Side-chain substitutions in a minibinder against a bacterial response regulator

The target was a putative two-component response regulator from the Rhizobium/Agrobacterium group, or possibly one domain of it.

Target sequence: MQPQPQLLVVEDDGLIRLDLVDMVSDLGCFAYEASTADQAVKLLEDKNSITAILTDIDMPGAINGLGLANVAHRRWPHIKVVVISGRYNPAEGILPPGAIFLTKPVSQNSVEKALSDIGLFL

Its binding site, a helix and the loops beside it, was occupied by a three-helix minibinder of 69 residues. All structures and outcomes described here came from a model's predictions, not from experiments.

Starting binder sequence: MTREEKLIDRLLDNVRDYDEKRRSGKYSAKRLAELAASIEVTQEYIRQVFGPEILAEVLAEIERRRRAQ

Here is the predicted structure of the unmutated complex.
């Protein structure tokens, strides 16, 4: 039996964040929540069981979802990141190794595929 | 409740909350602009996830509730 995957969902809008949490919960995952990259980093420091991050690219604050992906790769290289975006823009940065973009619009199937692609399931 | 119904209900609640806060006169223009921007982001999310027809129905319901106030 595989342990329940523990994700960190990062999204500044509470309605969208609850929607994402609902989707990953229906896939059998446990989700921690953050509304900013700073909150996300604090959770990563406090919770050593988190193995994946699902983050929107657009967030207020000092760094966005790409910035968070790069910080997480540097500090917790075992953690895989899915960055939700309408369009990848190279001027905003490059994904760290093992991270992927999930293109909007998101659905349960597209989230499941993205999480499978980063190796979260079996 | 379906995913669609949950999101629509939450959006309508957020719009009501914004309207009440705006009418109260207790909140800064910056704070009200932040709330309005969040509502716009959520509306675009609904358009992306459920399509323009569902968004149009939601916008019509928002307008109907505003006229009833």
């Amino acid at each position: 039996m595989q342990p329940q995957p523990q994700l960190l969902v990062v999204e500044d809008d509470g309605l969208i964040r609850l929607d994402l949490v609902d989707m990953v919960s229906d896939l059998g995952c446990f989700a921690y929540e953050a509304s900013t990259a700073d909150q996300a980093v604090k959770l990563l420091e406090d919770k050593n069981s988190i193995t994946a991050i699902l983050t929107d690219i657009d967030m207020p604050g000092a760094i966005n979802g790409l910035g968070l992906a790069n910080v997480a790769h540097r500090r917790w290289p075992h953690i895989k990141v899915v960055v939700i975006s309408g369009r990848y823009n190279p001027a905003e940065g490059i994904l760290p190794p093992g991270a992927i973009f999930l293109t909007k619009p998101v659905s349960q199937n597209s989230v499941e595929k993205a999480l499978s692609d980063i190796g979260l399931f079996l | 409740m379906t995913r669609e119904e949950k999101l629509i209900d939450r959006l309508l609640d957020n719009v009501r909350d914004y309207d009440e806060k705006r009418r109260s006169g207790k909140y800064s223009a910056k704070r009200l602009a932040e709330l309005a921007a969040s509502i716009e982001v959520t509306q675009e999310y609904i358009r992306q996830v459920f399509g323009p027809e569902i968004l149009a129905e939601v916008l019509a319901e928002i307008e109907r509730r505003r006229r009833a106030q």

The site mixed hydrophobic target residues (Leu15, Ile16, Leu18, Met23) with acidic ones (Asp13, Asp19, Asp22). From the binder's first helix, Arg3 and Lys6 formed salt bridges with target Asp19 and Asp22 respectively, while Leu7 and Arg10 lay against target Leu15. From its second helix, Ser38 hydrogen-bonded to target Asp13, Thr42 touched Leu15, and Tyr45 met Ile16 and Asp19.

Each variant was made from, and compared with, the best design so far, called the incumbent. All substitutions were in the binder.

Variant 1. Arg31→Glu in the second helix and Glu57→Arg in the third were together predicted to boost binding greatly. Neither position held a lasting contact with the target, before or after. Elsewhere, binder Leu11 settled against target Leu15, and binder Arg3 gained contact with target Asp22 while losing its hydrogen bond to the Val106 backbone. These shifts did not readily explain so large a gain. Both substitutions were carried forward.

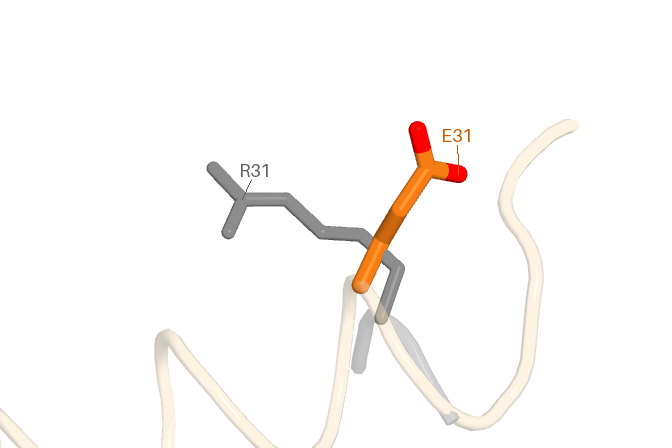
Arg31→Glu, with the old binder overlaid on the new pose, the old side chain gray and the new one orange; target residues, blue in close-ups, are too distant to appear here. In every panel, a dashed line is a polar contact in that particular model; the text follows the consensus of the predictions, so the two can differ.

Variant 2. With Leu11→Glu in the first helix and Val41→Glu in the second, the design scored below the incumbent. Position 11 still rested on target Leu15. Val41 had only grazed target Asp13 and Ile16, whereas the glutamate lay against Ile16 and brought its negative charge near target Glu11, Asp12 and Asp13, a likely source of repulsion. Among other rearrangements, binder Thr42 lost a hydrogen bond to target Asp13.

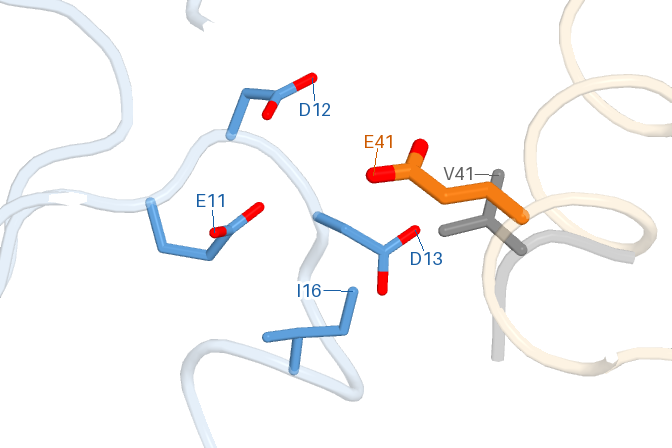
Val41→Glu beside target Glu11, Asp12, Asp13 and Ile16.

Variant 3. Leu7→Tyr and Asn14→Trp, both in the first helix, gave a design far inferior by the score. Leu7 had fitted against target Leu15 and Asp19, and Asn14 against Leu15. With aromatic rings at both positions, the binder could no longer be placed reliably on the target. The rings may have been too large for the space, but there were no dependable new contacts to confirm this.

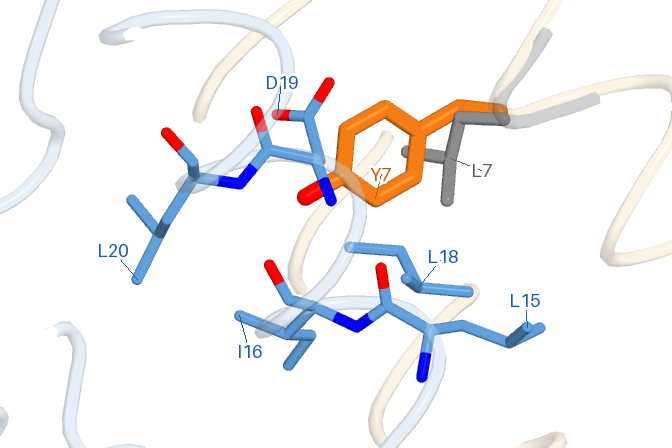
Leu7→Tyr overlaid on the earlier pose, with target Leu15, Ile16, Leu18, Asp19 and Leu20.

Variant 4. The second-helix substitutions Val41→Arg and Gln48→Trp were predicted to diminish binding sharply. The valine had brushed target Asp13 and Ile16, and the glutamine had just reached target Pro105. Their replacements left the binding mode uncertain. An arginine might seem suited to an acidic loop, but its length, or the tryptophan's bulk, may have outweighed any attraction.

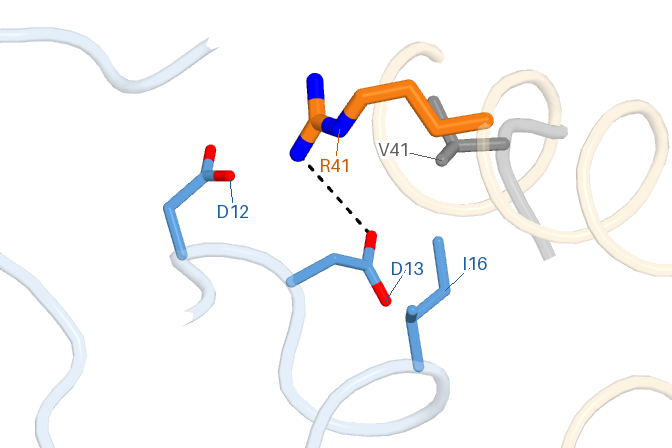
Val41→Arg with target Asp12, Asp13 and Ile16.

Variant 5. Val41→Ile and Thr42→Ser, neighbors in the second helix, scored above the incumbent. Isoleucine, larger than valine by one carbon, turned a glancing contact with target Asp13 into closer packing. Serine kept both the threonine's hydrogen bond to Asp13 and its contact with target Leu15. Binder Tyr45 now reached Leu15 as binder Leu11 left it, binder Lys6 took over from Arg10 in pairing with target Asp22, and binder Arg3 left Asp22 and regained its bond to the target's Val106 backbone. The pair may have let the helices seat better, and both substitutions were kept.

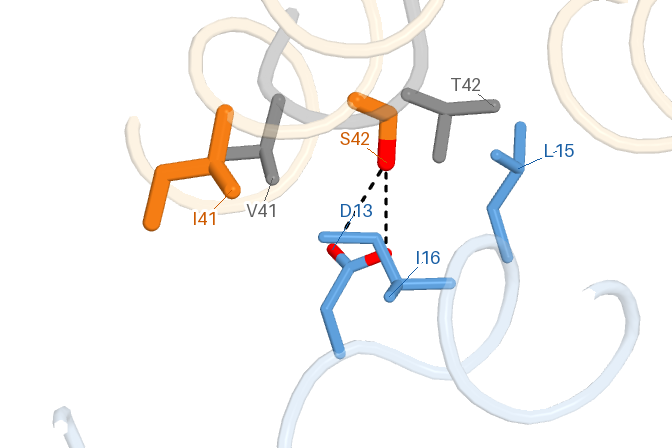
Thr42→Ser and Val41→Ile with target Asp13, Leu15 and Ile16.

Variant 6. Combining Leu7→Tyr with Tyr45→Asp put the score far below that of the new incumbent. Both original residues had packed against target Leu15 and Asp19, and Tyr45 had also covered Ile16 and hydrogen-bonded to Asp19. No trustworthy complex emerged. Trading that ring for a short acid near an acidic partner was plausibly costly, though the change at position 7 could also have been responsible.

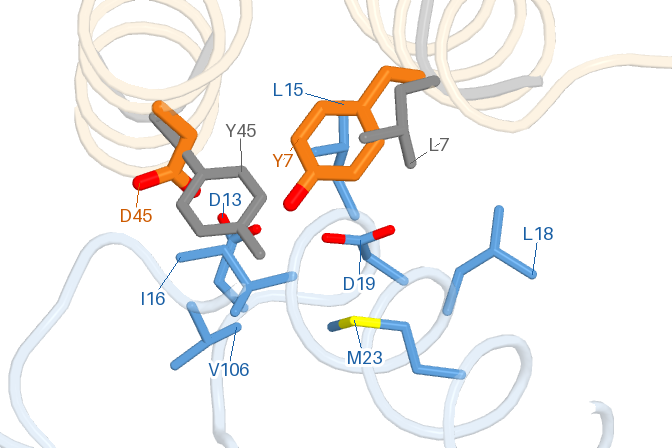
Tyr45→Asp and Leu7→Tyr overlaid on the earlier pose, with target residues including Leu15, Ile16 and Asp19.

Variant 7. Ala29→Glu in the second helix and Arg67→Ala in the third left predicted binding essentially unchanged. Neither the old nor the new side chains engaged the target consistently. The binder became more negative without evident cost, which suggested that charge at these positions mattered little. The incumbent stayed.

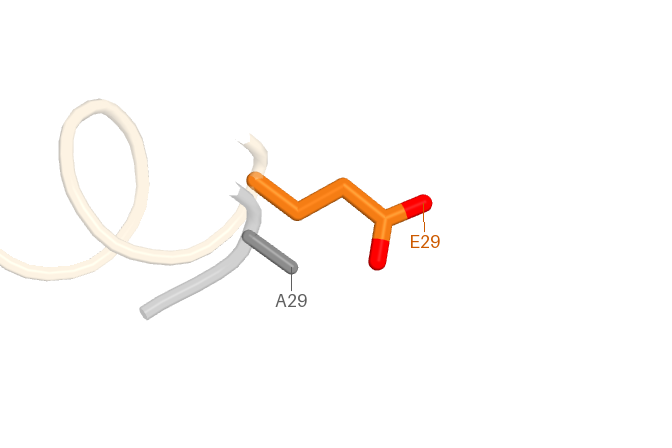
Ala29→Glu, with no target residue near enough to be drawn.

Variant 8. A design carrying Arg10→Val and Ser38→Glu scored about level with the incumbent and was not adopted. Valine kept the arginine's contact with target Leu15 but fell short of Leu18. Glutamate lost the serine's hydrogen bond to target Asp13 and only skimmed that residue. The lost interactions thus appeared dispensable, at least in this combination.

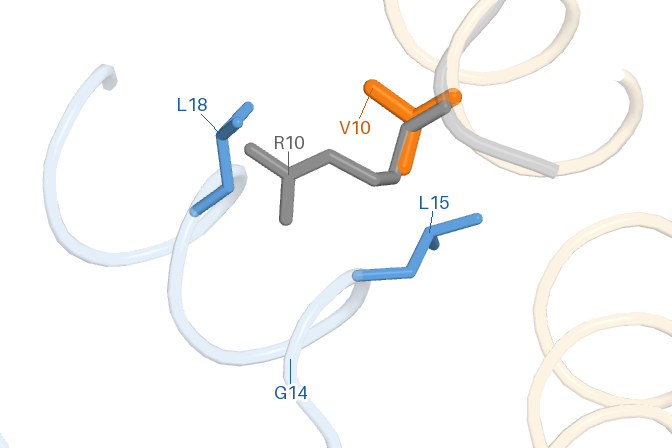
Arg10→Val with target Gly14, Leu15 and Leu18.

Variant 9. Lys6→His and Leu7→Tyr, adjacent in the first helix, were predicted to diminish binding severely. Lys6 had formed a salt bridge with target Asp22, and Leu7 had nestled against Leu15 and Asp19. The variant had no well-defined position on the target. A mostly neutral histidine would be a poor replacement in a salt bridge, but tyrosine at position 7 had now fared badly with three different partners, making it the stronger suspect.

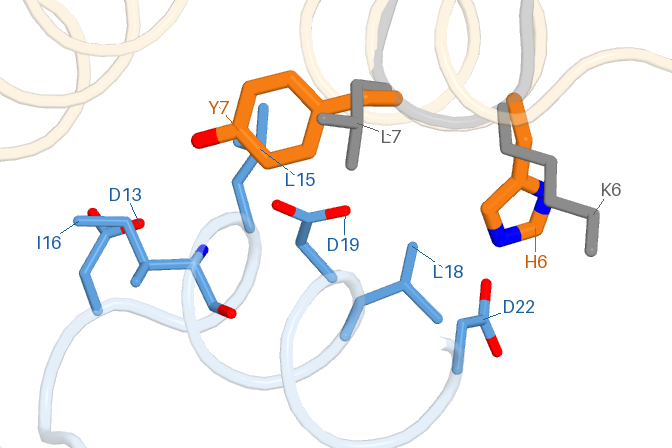
Leu7→Tyr and Lys6→His overlaid on the earlier pose, with target residues including Leu15, Asp19 and Asp22.

Variant 10. Ile41→Gly with Tyr45→Ile was far inferior by the score. The original residues, a turn apart on the second helix, had together covered target Asp13, Leu15, Ile16 and Asp19, and without them the docking became unreliable. Glycine offers no side chain and tends to destabilize helices, while isoleucine lacks tyrosine's reach and hydroxyl group. Either loss could have accounted for the result.

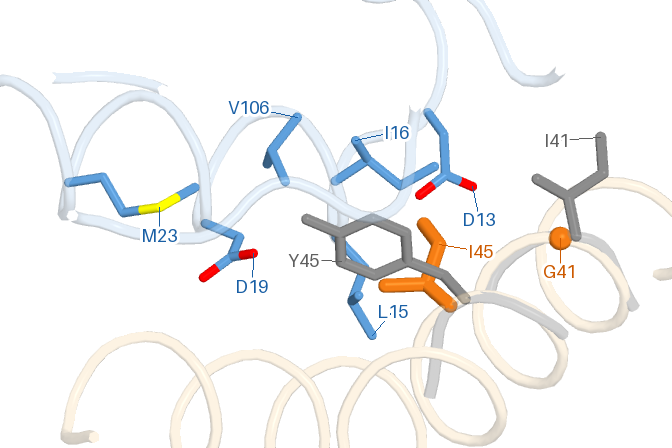
Tyr45→Ile and Ile41→Gly overlaid on the earlier pose, with target residues including Asp13, Leu15, Ile16 and Asp19.

Variant 11. The pair Arg10→Glu and Tyr45→Glu scored far below the incumbent. Arg10 had lain along target Leu15 and Leu18, and Tyr45 had donated a hydrogen bond to target Asp19 while shielding the hydrophobic residues nearby. No credible arrangement was found for the variant. Since position 10 had tolerated valine, losing the tyrosine seemed the likelier cause, although either new acid might have been repelled by the site.

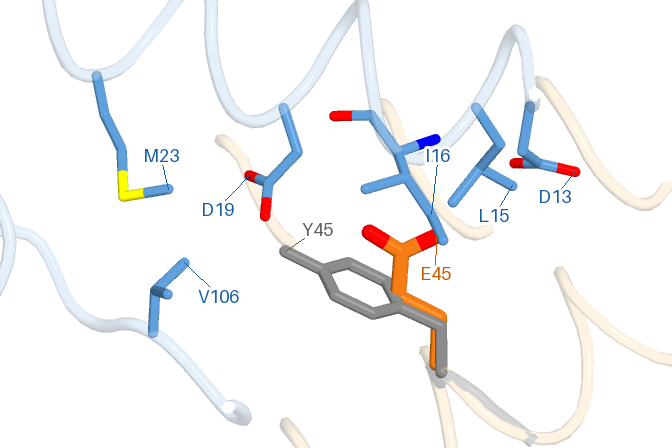
Tyr45→Glu overlaid on the earlier pose, with target residues including Leu15, Ile16 and Asp19.

Variant 12. Asp9→Asn in the first helix and Ser38→His in the second produced a design superior by the score. Position 9 had no persistent target contact in either form. Where serine had hydrogen-bonded only to target Asp13, histidine bonded to Asp12 and Asp13 and packed against both. That fuller engagement of the acidic loop was a plausible explanation, though removing a negative charge at position 9 may also have helped. Both substitutions passed into the new incumbent.

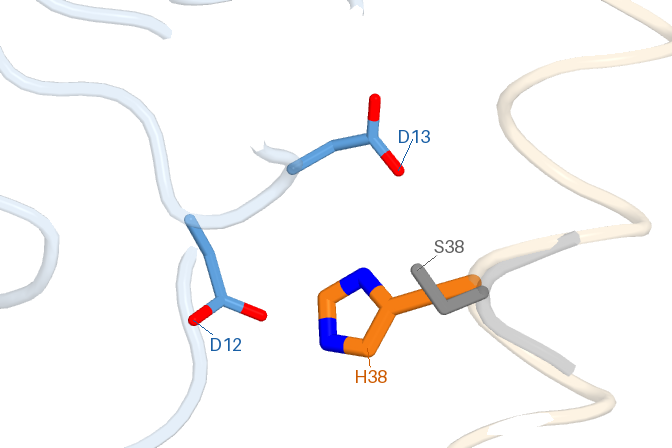
Ser38→His with target Asp12 and Asp13.

Variant 13. Predicted binding diminished steeply with Leu7→Arg and Gln48→Ile. In the incumbent, Leu7 sat against target Leu15 and Asp19, and Gln48 by now rested on target Pro105. The variant could not be docked with any certainty. Nearby Asp19 might have seemed to invite an arginine, but position 7 probably needed a compact hydrophobic group more than a charge. The isoleucine's share of the loss was unknown.

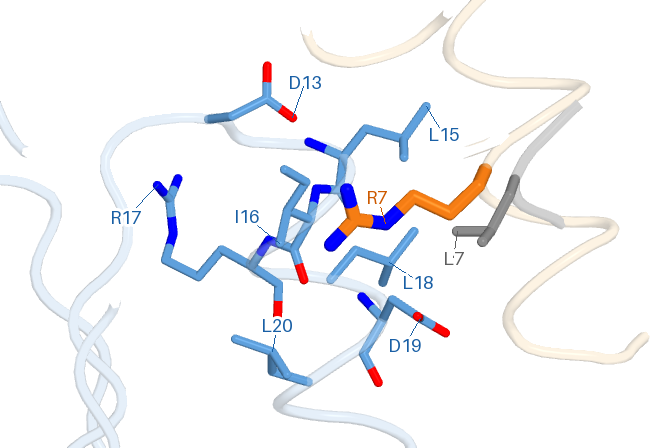
Leu7→Arg overlaid on the earlier pose, with target residues including Leu15, Ile16, Leu18 and Asp19.

Variant 14. Arg3→Tyr and Leu7→Asp, both in the first helix, scored far below the incumbent. Arg3 had paired with target Asp19, leaned on Met23 and hydrogen-bonded to the Val106 backbone, while Leu7 had covered Leu15 and Asp19. The new complex was too uncertain to interpret. Removing a positive partner of Asp19 while placing an acid beside it probably spoiled both the charge match and the packing.

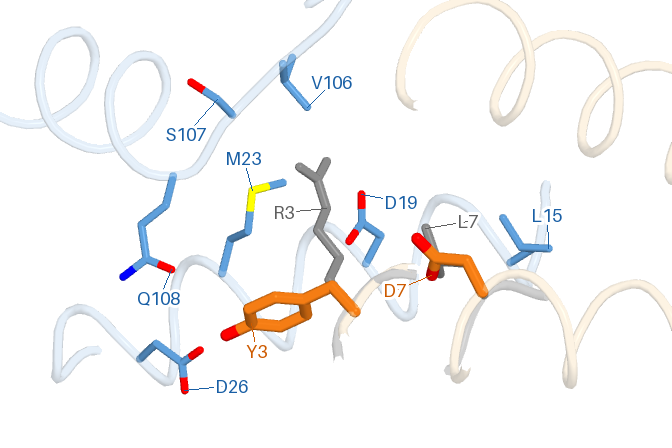
Arg3→Tyr and Leu7→Asp overlaid on the earlier pose, with target residues including Leu15, Asp19, Met23 and Val106.

Variant 15. Arg3→Phe together with Ile41→Arg was greatly inferior by the score. The binder had no convincing placement once the old contacts, of Arg3 with target Asp19, Met23 and Val106 and of Ile41 with target Asp13, were disturbed. Phenylalanine could in principle pack against methionine, but its ring cannot supply a salt bridge or the bond to the backbone. Arginine at position 41 had also appeared in variant 4, so either substitution may have been harmful.

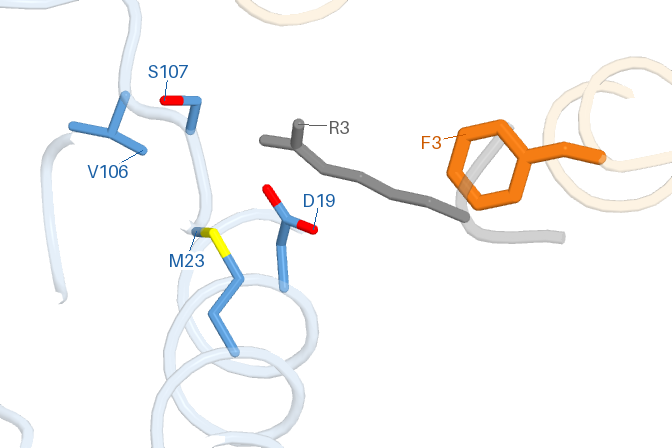
Arg3→Phe overlaid on the earlier pose, with target Asp19, Met23, Val106 and Ser107.

Variant 16. His38→Ser and Ser42→Asp made no appreciable difference to the score, and the incumbent was retained. The restored serine kept a hydrogen bond to target Asp13 but gave up the histidine's packing and its bond to Asp12. The aspartate still touched target Leu15, but replaced a hydrogen bond to Asp13 with a close approach of like charges. The contacts did not explain this tolerance, which cautioned against crediting histidine alone for variant 12.

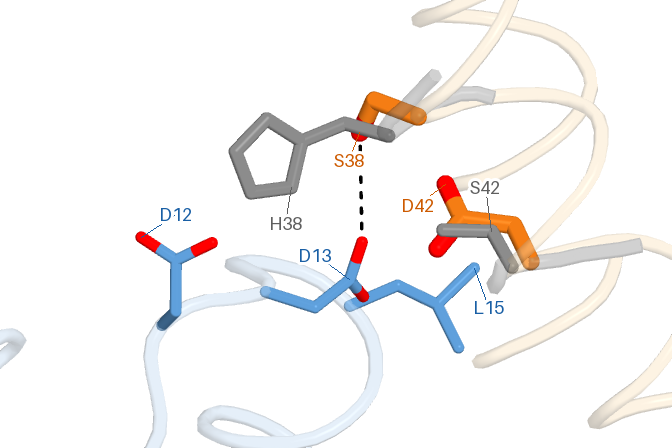
His38→Ser and Ser42→Asp with target Asp12, Asp13 and Leu15.

Variant 17. His38→Val and Ile41→His were predicted to diminish binding. Valine stayed against target Asp13, but its side chain could not hydrogen-bond to that residue or to Asp12. Histidine at position 41 exchanged the isoleucine's packing against Asp13 for faint contacts with target Glu11, Asp13, Ile16, Asp56 and Lys104. Because variant 16 had lost His38 without clear cost, looser packing at position 41 was perhaps the larger problem.

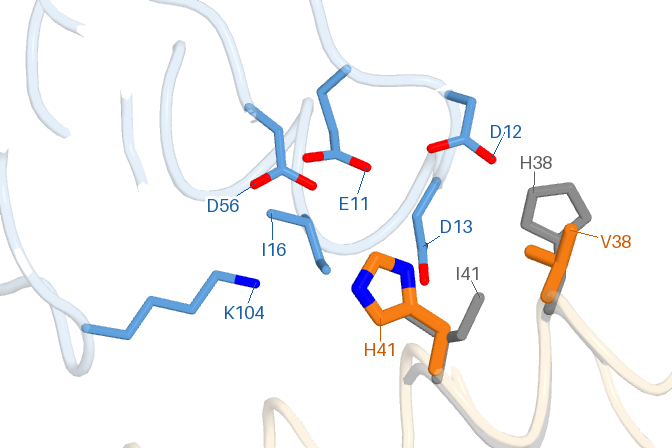
Ile41→His and His38→Val with target Glu11, Asp12, Asp13, Ile16, Asp56 and Lys104.

Variant 18. With Ser42→Tyr and Val49→Trp in the second helix, the design scored far below the incumbent. Ser42 had bonded to target Asp13 and touched Leu15, while Val49 had lain just within reach of target Pro105. The variant's orientation on the target was unresolved. Position 42 had accommodated threonine, serine and aspartate, all small, so crowding by tyrosine was a reasonable inference, with the tryptophan possibly adding to it.

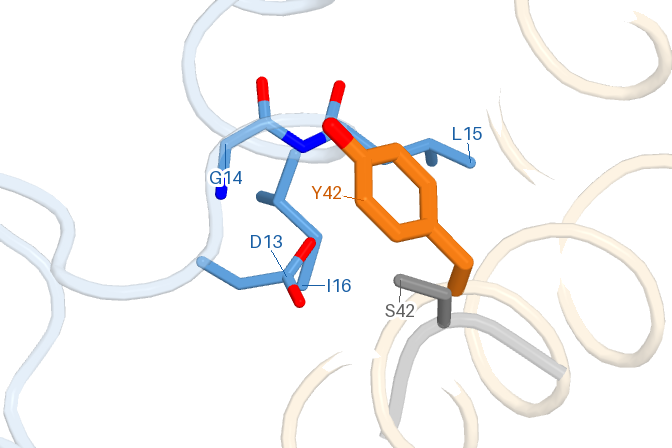
Ser42→Tyr overlaid on the earlier pose, with target Asp13, Gly14, Leu15 and Ile16.

Variant 19. Arg3→Tyr and Gln48→Glu were predicted to diminish binding greatly. Arg3 had linked target Asp19, Met23 and Val106, and Gln48 had met target Pro105, but no reliable contacts could be assigned to their replacements. The result matched those of the other variants with an aromatic residue at position 3, pointing to the lost arginine, although the added negative charge could have contributed.

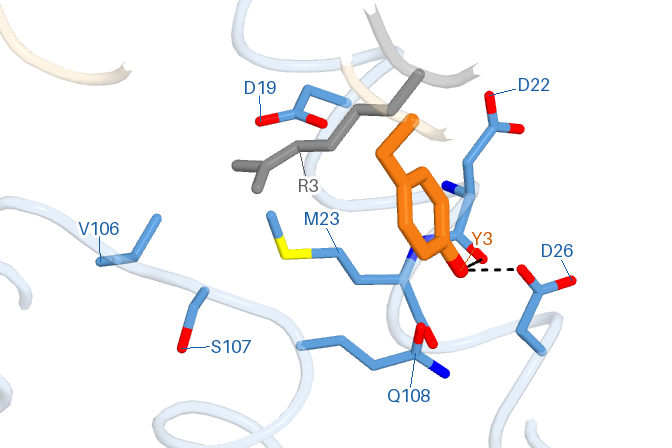
Arg3→Tyr with target residues including Asp19, Asp22, Met23 and Val106.

The best design overall was variant 12, which scored far above the starting binder and had a confidently predicted interface. It carried Asp9→Asn, Arg31→Glu, Ser38→His, Val41→Ile, Thr42→Ser and Glu57→Arg.

Final binder sequence: MTREEKLINRLLDNVRDYDEKRRSGKYSAKELAELAAHIEISQEYIRQVFGPEILARVLAEIERRRRAQ

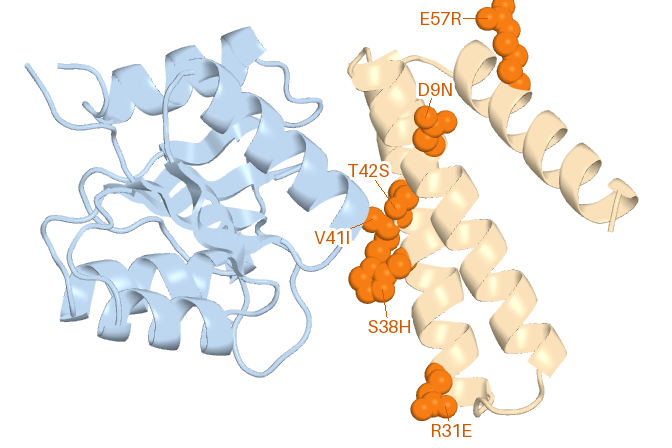
The whole final complex, with the target pale blue, the binder pale orange and the side chains that differ from the start as orange spheres.

Because substitutions always came in pairs, preferences at single positions remained inferences. The predictions favored a binder anchored around target Leu15 and Asp19 by Arg3, Leu7 and Tyr45. Arginine supplied a salt bridge and a bond to the target backbone, leucine a compact hydrophobic surface, and tyrosine a broad ring with a hydroxyl for Asp19. Every variant that replaced one of them scored far below its incumbent. Binder Lys6 and Gln48 added contacts with target Asp22 and Pro105, while Arg10 appeared replaceable by valine.

Facing the target's Asp12 and Asp13, the predictions favored isoleucine at binder position 41, a small residue such as serine at 42, and histidine at the more tolerant position 38. They also strongly favored Glu31 with Arg57 away from the interface, for reasons the contacts left unclear. They disfavored designs with aromatic residues at 3, 7 or 42, charged residues at 7, 41 or 45, or glycine or histidine at 41. Matching charge was not enough at this acidic site: variants with arginine at 7 or 41 fared badly, while those with an acid at 38 or 42 held level, suggesting that a side chain first had to fit its place.